# Single replacements in a minibinder against an HxlR-family regulator

The target is a bacterial transcriptional regulator of the HxlR family.

Target sequence: MDVREEPAGLLQAPPDVNARNCPSRVILEHVTSRWGVLVLAALIDGTLRFSELRRTVGGVSEKMLAQTLQTLERDGFVHREAHPVIPPRVEYSLTPLGKEAADQVWALARWTEDRTGQVIAARRTYDEARA

Starting binder sequence: GPTEEERERAKKELEDWQSELMLDALYDVVKENKGKISPEEALKKVKERVLEGAIEDWKDKLSKEDVEEVLDKLIEDLKIYLKDIEEYYKKKAQ

This is the structural model for those sequences.
């Protein structure tokens, strides 16, 4: 299983996100990155322009949002549509594969939202015990 | 600090990066005002939306004055699109 003789580009061994150089780990890092999670989640309900994304993803800089979108586009999760009109208009949406990834990270985001109070209470207890 | 070559390269990168983003912001401003906004006010709002972010994003290579100079140039370039964007939203609202 762990020995391969075939050319690069084929996944012949089971993916292992714990392996440092496994392609699945790189993909996991992209979709779980600080801004990747939020961008994927923001696009679940449809197509957005850059400014709409920036407003939805609170706290992201324009540079970080652009870099995140580029990474996700390269991974095949985000589609960038540059409408050939004057003046130009660019919109972002999820590919089918991107929708699958977004559903996973959306569940995590909702869980986080639902449990924030419990986490903050735990953090307070920890900090008070060490004060 | 940055060399003059690094500074000039950064100005060009900022110009390239921001031109698309500022055009997108202009669409947003016109939409929010339902196509009823003076050119001067629309361009002012676009600059307000992007200035602080650009200053922060480029602070390692550009002064605040450099960033504002580039953005003011881009603001002037946006004037050519304002009529078309207003007509786009007017038509879309009908």
């Amino acid at each position: 299983m762990d020995v391969r003789e075939e050319p690069a580009g084929l996944l012949q061994a089971p993916p292992d996100v714990n392996a440092r150089n496994c392609p699945s780990r790189v993909i996991l890092e992209h979709v779980t990155s600080r801004w990747g999670v939020l961008v994927l989640a923001a696009l679940i309900d449809g197509t957005l322009r850059f400014s709409e994304l920036r407003r939805t993803v609170g706290g992201v800089s324009e540079k970080m949002l652009a870099q995140t979108l580029q990474t996700l586009e390269r991974d095949g999760f985000v589609h960038r549509e540059a409408h050939p009109v004057i003046p130009p208009r660019v919109e972002y949406s999820l590919t089918p594969l991107g929708k699958e990834a977004a559903d996973q990270v959306w569940a995590l985001a909702r869980w986080t939202e639902d449990r924030t109070g419990q986490v903050i209470a735990a953090r307070r207890t920890y900090d008070e015990a060490r004060a | 600090g940055p060399t003059e070559e690094e500074r000039e390269r950064a100005k060009k990168e900022l110009e390239d990066w921001q031109s698309e983003l500022m055009l997108d912001a202009l669409y947003d401003v016109v939409k929010e005002n339902k196509g009823k906004i003076s050119p001067e006010e629309a361009l002012k709002k676009v600059k307000e939306r992007v200035l602080e972010g650009a200053i922060e994003d480029w602070k390692d290579k550009l002064s605040k004055e450099d960033v504002e100079e580039v953005l003011d140039k881009l603001i002037e370039d946006l004037k050519i699109y304002l009529k078309d964007i207003e007509e786009y939203y007017k038509k879309k609202a009908q």

All structures and binding outcomes here come from computation, and none has been measured.

## Round 1: D24->L

The replacement D24->L in helix 1 of the binder gives weaker predicted binding than the starting design. It exchanges a short, negatively charged side chain for a hydrophobic one of similar shape that can form neither salt bridges nor hydrogen bonds.

Neither design is placed on the target with confidence, so the decline cannot be traced to a particular contact. The starting design remains the current lead.

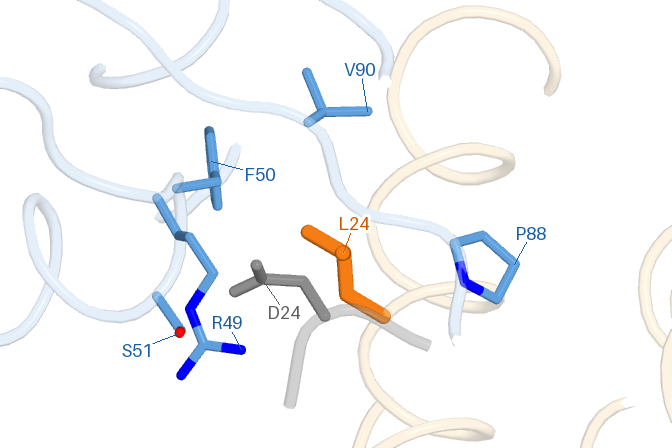
Close-up of binder D24->L, with the old side chain in gray, the new one in orange, and target residues R49, F50, S51, P88 and V90 in blue. The close-ups each come from a single predicted structure, whose polar contacts are dashed; some don't hold up in repeat predictions, and the text doesn't count them.

## Round 2: D57->V

With D57->V in binder helix 2, predicted affinity is lower. Valine removes a negative charge and brings a nonpolar side chain that branches next to the backbone.

The polar group may have been useful here, but the binding geometry is uncertain both before and after the change, and no contact can confirm this. The current lead keeps D57.

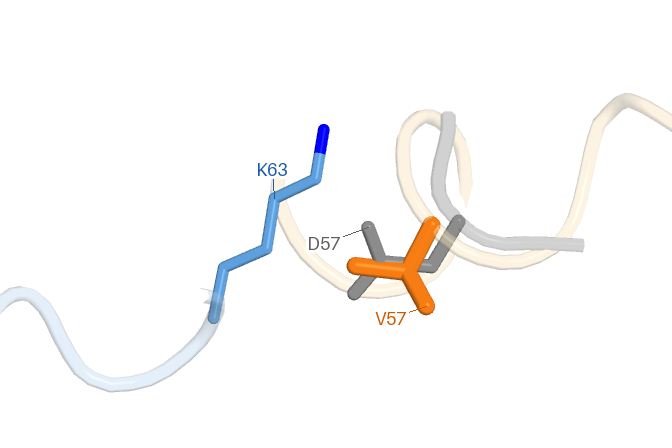
Binder D57->V beside target K63, with the old binder superimposed on the new pose.

## Round 3: L21->D

L21->D, in binder helix 1, weakens predicted binding. A hydrophobic side chain gives way to a charged one that is costly to bury and generally less suited to the middle of a helix.

Either property could contribute, although neither design has a reliable pose against which to check the idea. The replacement is dropped.

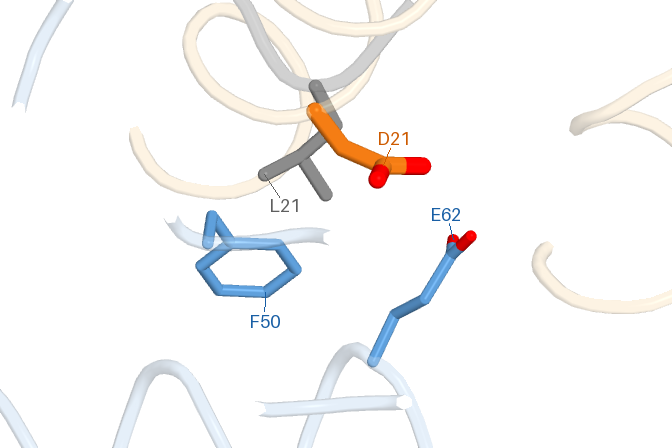
Binder L21->D, shown with target F50 and E62.

## Round 4: D24->Q

Predicted affinity is lower for D24->Q in binder helix 1 than for the current lead. Glutamine is polar and can still form hydrogen bonds, but it is neutral and one carbon longer than aspartate.

The placement on the target again remains unresolved. Since both leucine and glutamine fall short at this position, a reasonable inference is that the charge of aspartate matters, perhaps together with its short reach. The starting design is still the current lead.

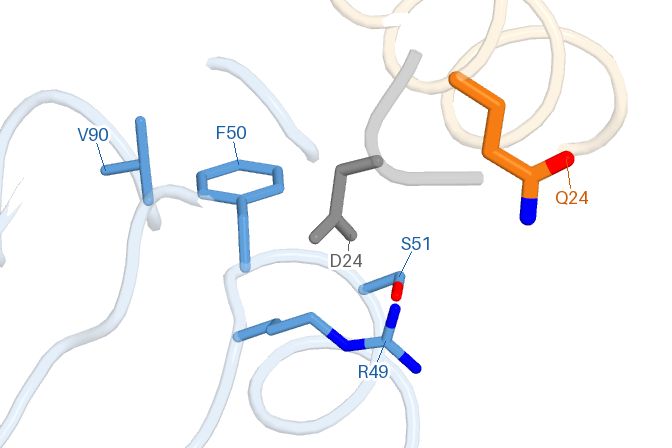
Binder D24->Q, shown with target R49, F50, S51 and V90.

## Round 5: V30->I

V30->I in binder helix 1 makes predicted binding much stronger. The valine design has no dependable placement on the target, whereas the isoleucine design settles into a defined pose, with binder I30 resting against P87 in a target loop.

Isoleucine keeps the branched, hydrophobic character of valine and adds one carbon. A proline ring offers a nonpolar surface, and the extra reach plausibly lets the binder cover it better. Without a reliable earlier pose, it is unclear how much of this large gain comes from that contact itself. The I30 design becomes the current lead.

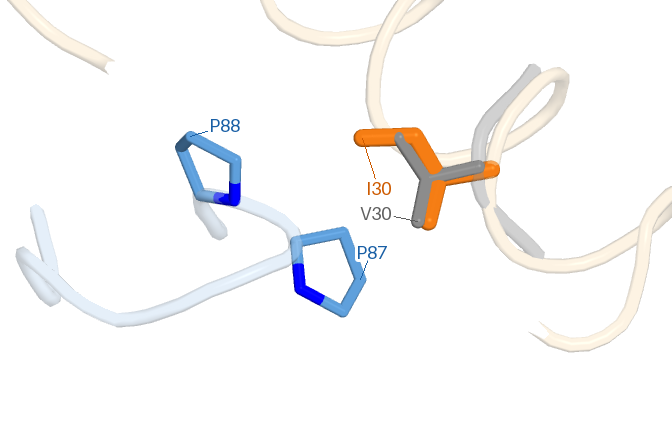
Binder V30->I with target P87 and P88, the old binder being overlaid on the new pose.

## Round 6: I85->P

Predicted affinity is higher with I85->P in binder helix 4. Proline lies against the same target loop residues as isoleucine did, P84, V85 and I86, so the partners at this position do not explain the gain.

The differences appear elsewhere. Binder Y27 now touches target P88, while binder L82 loses its contact with that residue. Binder D57 gains a hydrogen bond to the backbone of target K63, and binder Y81 gains one to the backbone of target H83.

Proline restricts the backbone and often disrupts a helix, but it can fit well near the beginning of one, as here. It may adjust how the neighboring helices meet the target. P85 is carried forward alongside I30.

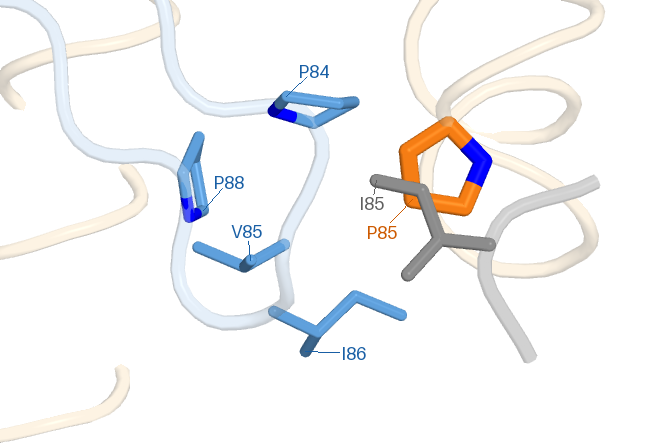
Binder I85->P, shown with target P84, V85, I86 and P88.

## Round 7: L21->I

L21->I in binder helix 1 strengthens predicted binding. Leucine contacts F50 and E62, both in helical parts of the target. Isoleucine keeps those partners and also reaches target A66. In addition, binder D28 forms a hydrogen bond to target S51, and binder D57 no longer sits close to the like charge of target E62.

The two side chains have the same size and differ in where they branch, which suggests a better fit of shape on this partly hydrophobic patch. The accompanying polar changes may share in the effect. The current lead now carries L21->I/V30->I/I85->P.

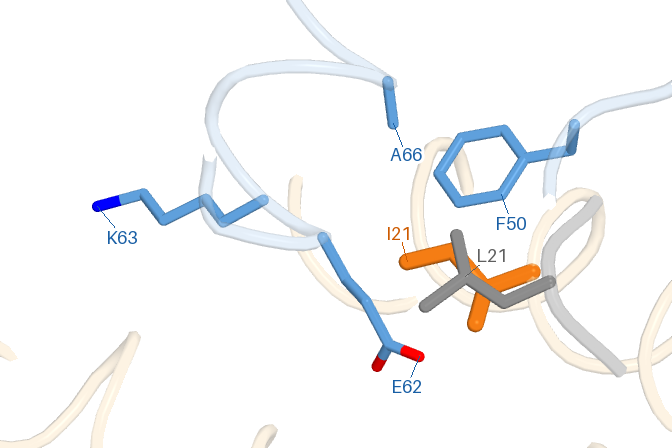
Binder L21->I, shown with target F50, E62, K63 and A66.

## Round 8: E86->Y

E86->Y in binder helix 4 leaves predicted affinity about the same. Glutamate and tyrosine both lean on target P84, and the variant adds a hydrogen bond elsewhere, between binder E20 and target Y92.

Aromatic rings often pair well with proline, but neither the ring nor the added hydrogen bond yields a clear net benefit here. The current lead retains E86.

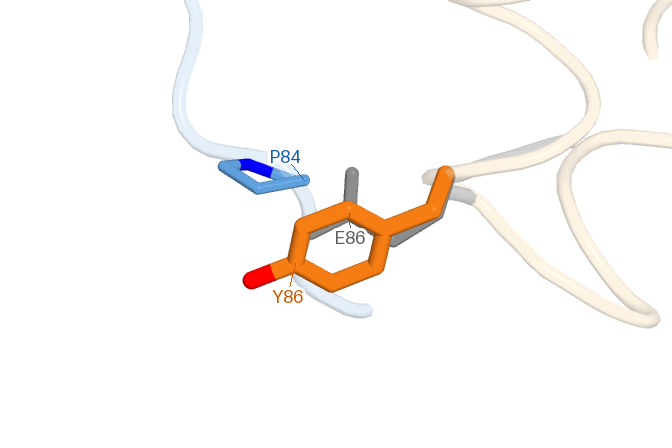
Binder E86->Y next to target P84.

## Round 9: L82->V

Predicted binding is essentially unchanged by L82->V in binder helix 3. Leucine sits against target I86, while the shorter valine only grazes it. Binder I21 also loses its contact with target A66.

That the packing can loosen without a clear cost suggests that binder position 82 contributes little to the interface. It also cautions against crediting the gain in round 7 to the target A66 contact alone. The replacement is not kept.

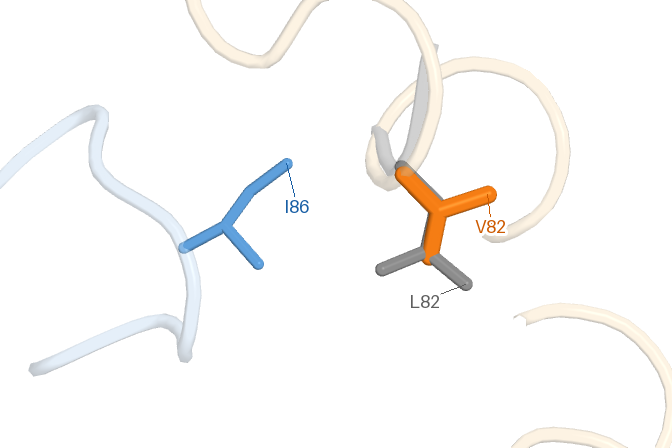
Binder L82->V, shown with target I86.

## Round 10: E86->G

For E86->G in binder helix 4, predicted affinity stays roughly level with the current lead. Removing the side chain removes its contact with target P84, and glycine finds no consistent partner on the target.

The glutamate contact therefore appears dispensable. Even the added backbone flexibility of glycine, usually a liability in a helix, carries no evident penalty in the prediction. The current lead is unchanged.

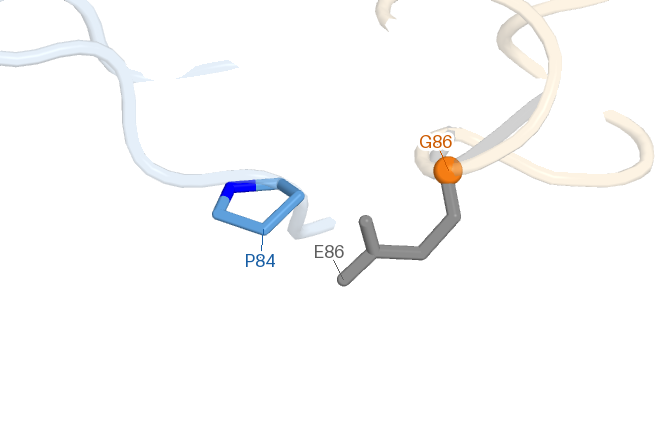
Binder E86->G, shown with target P84.

## Round 11: I21->E

I21->E in binder helix 1 lowers predicted affinity. Glutamate still touches target F50 and E62, but it loses target A66 and puts a negative charge next to that of E62. Binder D57 also comes close to target E62 again.

Other contacts shift as well. Binder W17 no longer packs against target Q70, and the hydrogen bond from binder D28 to target S51 disappears. Binder E20 gains contact with target F50 and a hydrogen bond to target Y92, which is not enough to compensate.

Charge repulsion and poorer hydrophobic packing are the likely causes, a reading that also fits the result for aspartate in round 3. The current lead keeps I21.

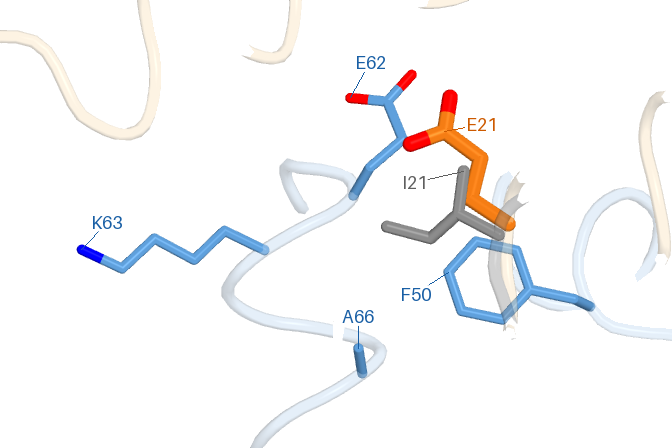
Binder I21->E, shown with target F50, E62, K63 and A66.

## Round 12: E86->R

The charge reversal E86->R in binder helix 4 has little effect on predicted binding. Arginine contacts target P84 as glutamate does, and the hydrogen bond between binder E20 and target Y92 appears again.

Acidic, basic and aromatic side chains, as well as glycine, all perform similarly here. This position seems to lie at the edge of the interface, where neither charge nor size matters much. E86 stays in the current lead.

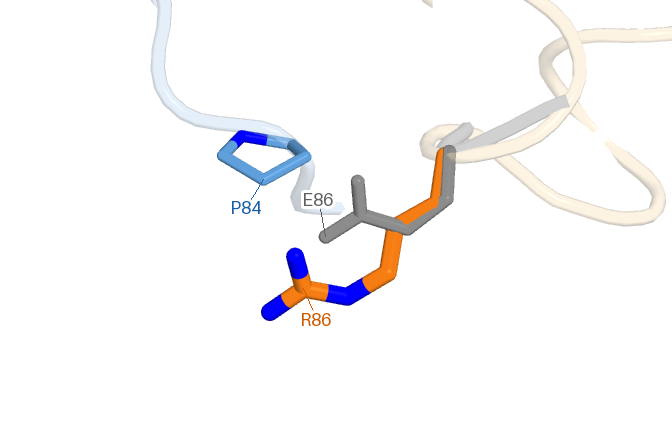
Binder E86->R beside target P84.

## Round 13: Y89->L

With Y89->L in binder helix 4, predicted affinity is comparable to that of the current lead. Leucine covers the same target residues as tyrosine, A82 and P84. Binder E20 gains the hydrogen bond to target Y92, while packing is lost between binder D24 and target R49 and between binder P85 and target V85.

Alanine and proline present a nonpolar surface, which an aliphatic side chain apparently serves as well as an aromatic one. The replacement is not carried forward.

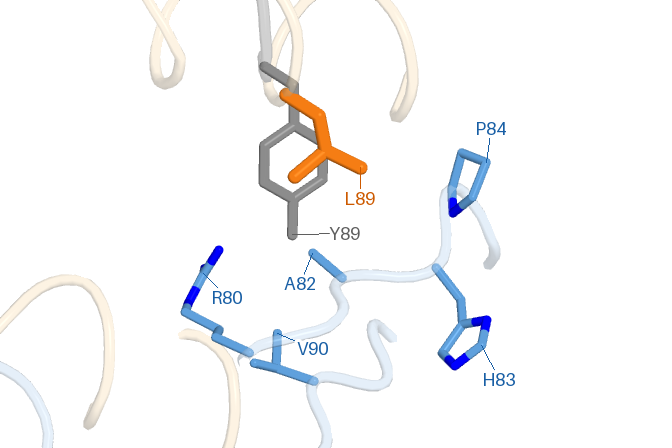
Binder Y89->L, shown with target R80, A82, H83, P84 and V90.

## Round 14: W17->Y

W17->Y in binder helix 1 brings no clear change in predicted binding. Tryptophan lies along a target helix, touching K63, A66, Q67 and Q70 and forming a hydrogen bond to Q70. Tyrosine keeps the packing with target A66, Q67 and Q70 but gives up both the K63 contact and the hydrogen bond.

The shared aromatic coverage may be the useful part of this interaction, since the extra contacts of tryptophan give no clear advantage. The current lead retains W17.

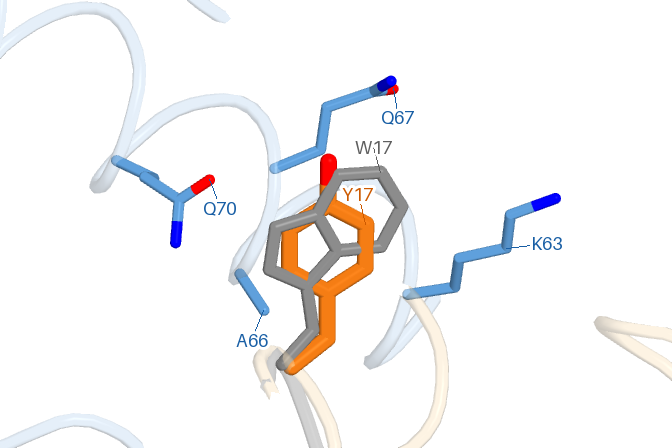
Binder W17->Y, shown with target K63, A66, Q67 and Q70.

## Round 15: L82->F

Predicted affinity holds about steady with L82->F in binder helix 3. Although phenylalanine is larger, it makes only marginal contact with target I86, which leucine packs against. Binder K92 also ends up near target R80, bringing two positive charges together.

Both a smaller and a larger hydrophobic residue thus loosen the contact with target I86 without clear consequence, supporting a minor role for this position. L82 is kept.

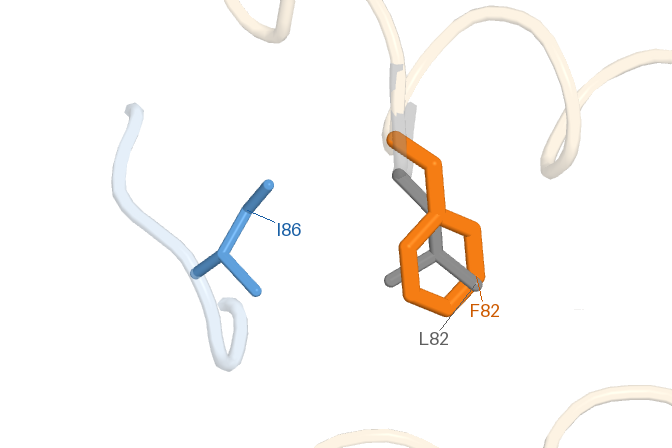
Binder L82->F, shown with target I86.

## Round 16: Y27->F

Y27->F in binder helix 1 gives much the same predicted binding as the current lead. Both side chains rest against target R49, P87, P88 and R89.

Phenylalanine lacks only the hydroxyl of tyrosine, so the ring probably does the work, meeting the prolines and the arginine side chains. The current lead keeps Y27.

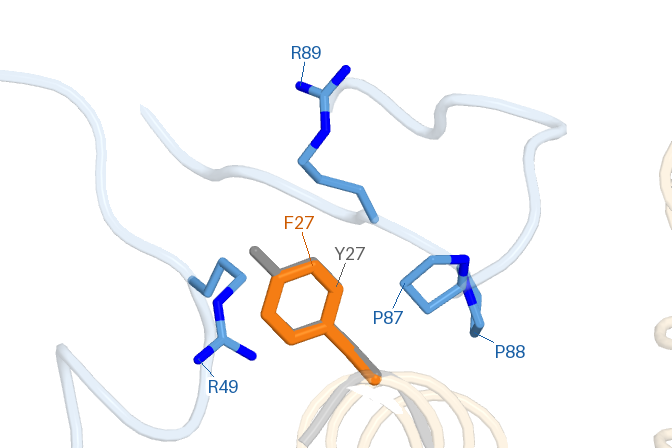
Binder Y27->F, shown with target R49, P87, P88 and R89.

## Final design: L21->I/V30->I/I85->P

The best design of the series is the lead from round 7. Its predicted binding is much stronger than that of the starting design, and its interface is modelled with confidence.

Final binder sequence: GPTEEERERAKKELEDWQSEIMLDALYDVIKENKGKISPEEALKKVKERVLEGAIEDWKDKLSKEDVEEVLDKLIEDLKIYLKDPEEYYKKKAQ

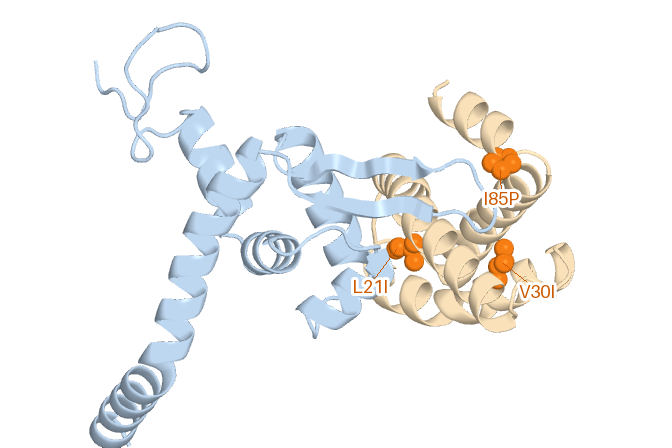
The whole final complex, with the target in pale blue, the binder in pale orange, and the side chains changed by L21->I/V30->I/I85->P as orange spheres.

## What this target wants from a binder

The predictions favor nonpolar coverage of the target's proline-rich loop from P84 to P88. Binder L23, L26, Y27, I30 and K31 gather around target P87 and P88, while binder Y81 and P85 cover target V85 and I86. Binder Y81 also forms hydrogen bonds to the backbone of target H83 and V85. Isoleucine at binder position 30 gives the largest gain, and proline is preferred to isoleucine at 85.

On the target's helical surface, the predictions favor a hydrophobic residue at binder position 21, with isoleucine ahead of leucine. Acidic residues are best avoided there, probably because target E62 is close. Either tryptophan or tyrosine serves at binder position 17.

Acidic side chains belong where the target offers complementary partners. In the final model, binder D24 and D28 form salt bridges with target R49 and hydrogen bonds with target S51, and D24 also bonds to the backbone of target F50 and S51. Binder E20 pairs with target R80, and binder D57 bonds to the backbone of target K63. These contacts may explain why D24->L, D24->Q and D57->V lower predicted affinity, though all were tested only in the starting design.

Binder position 86 accepts very different residues, and positions 27, 82 and 89 tolerate the hydrophobic alternatives tried. The predictions allow variation at those sites while favoring a binder that keeps I21, D24, I30, D57 and P85.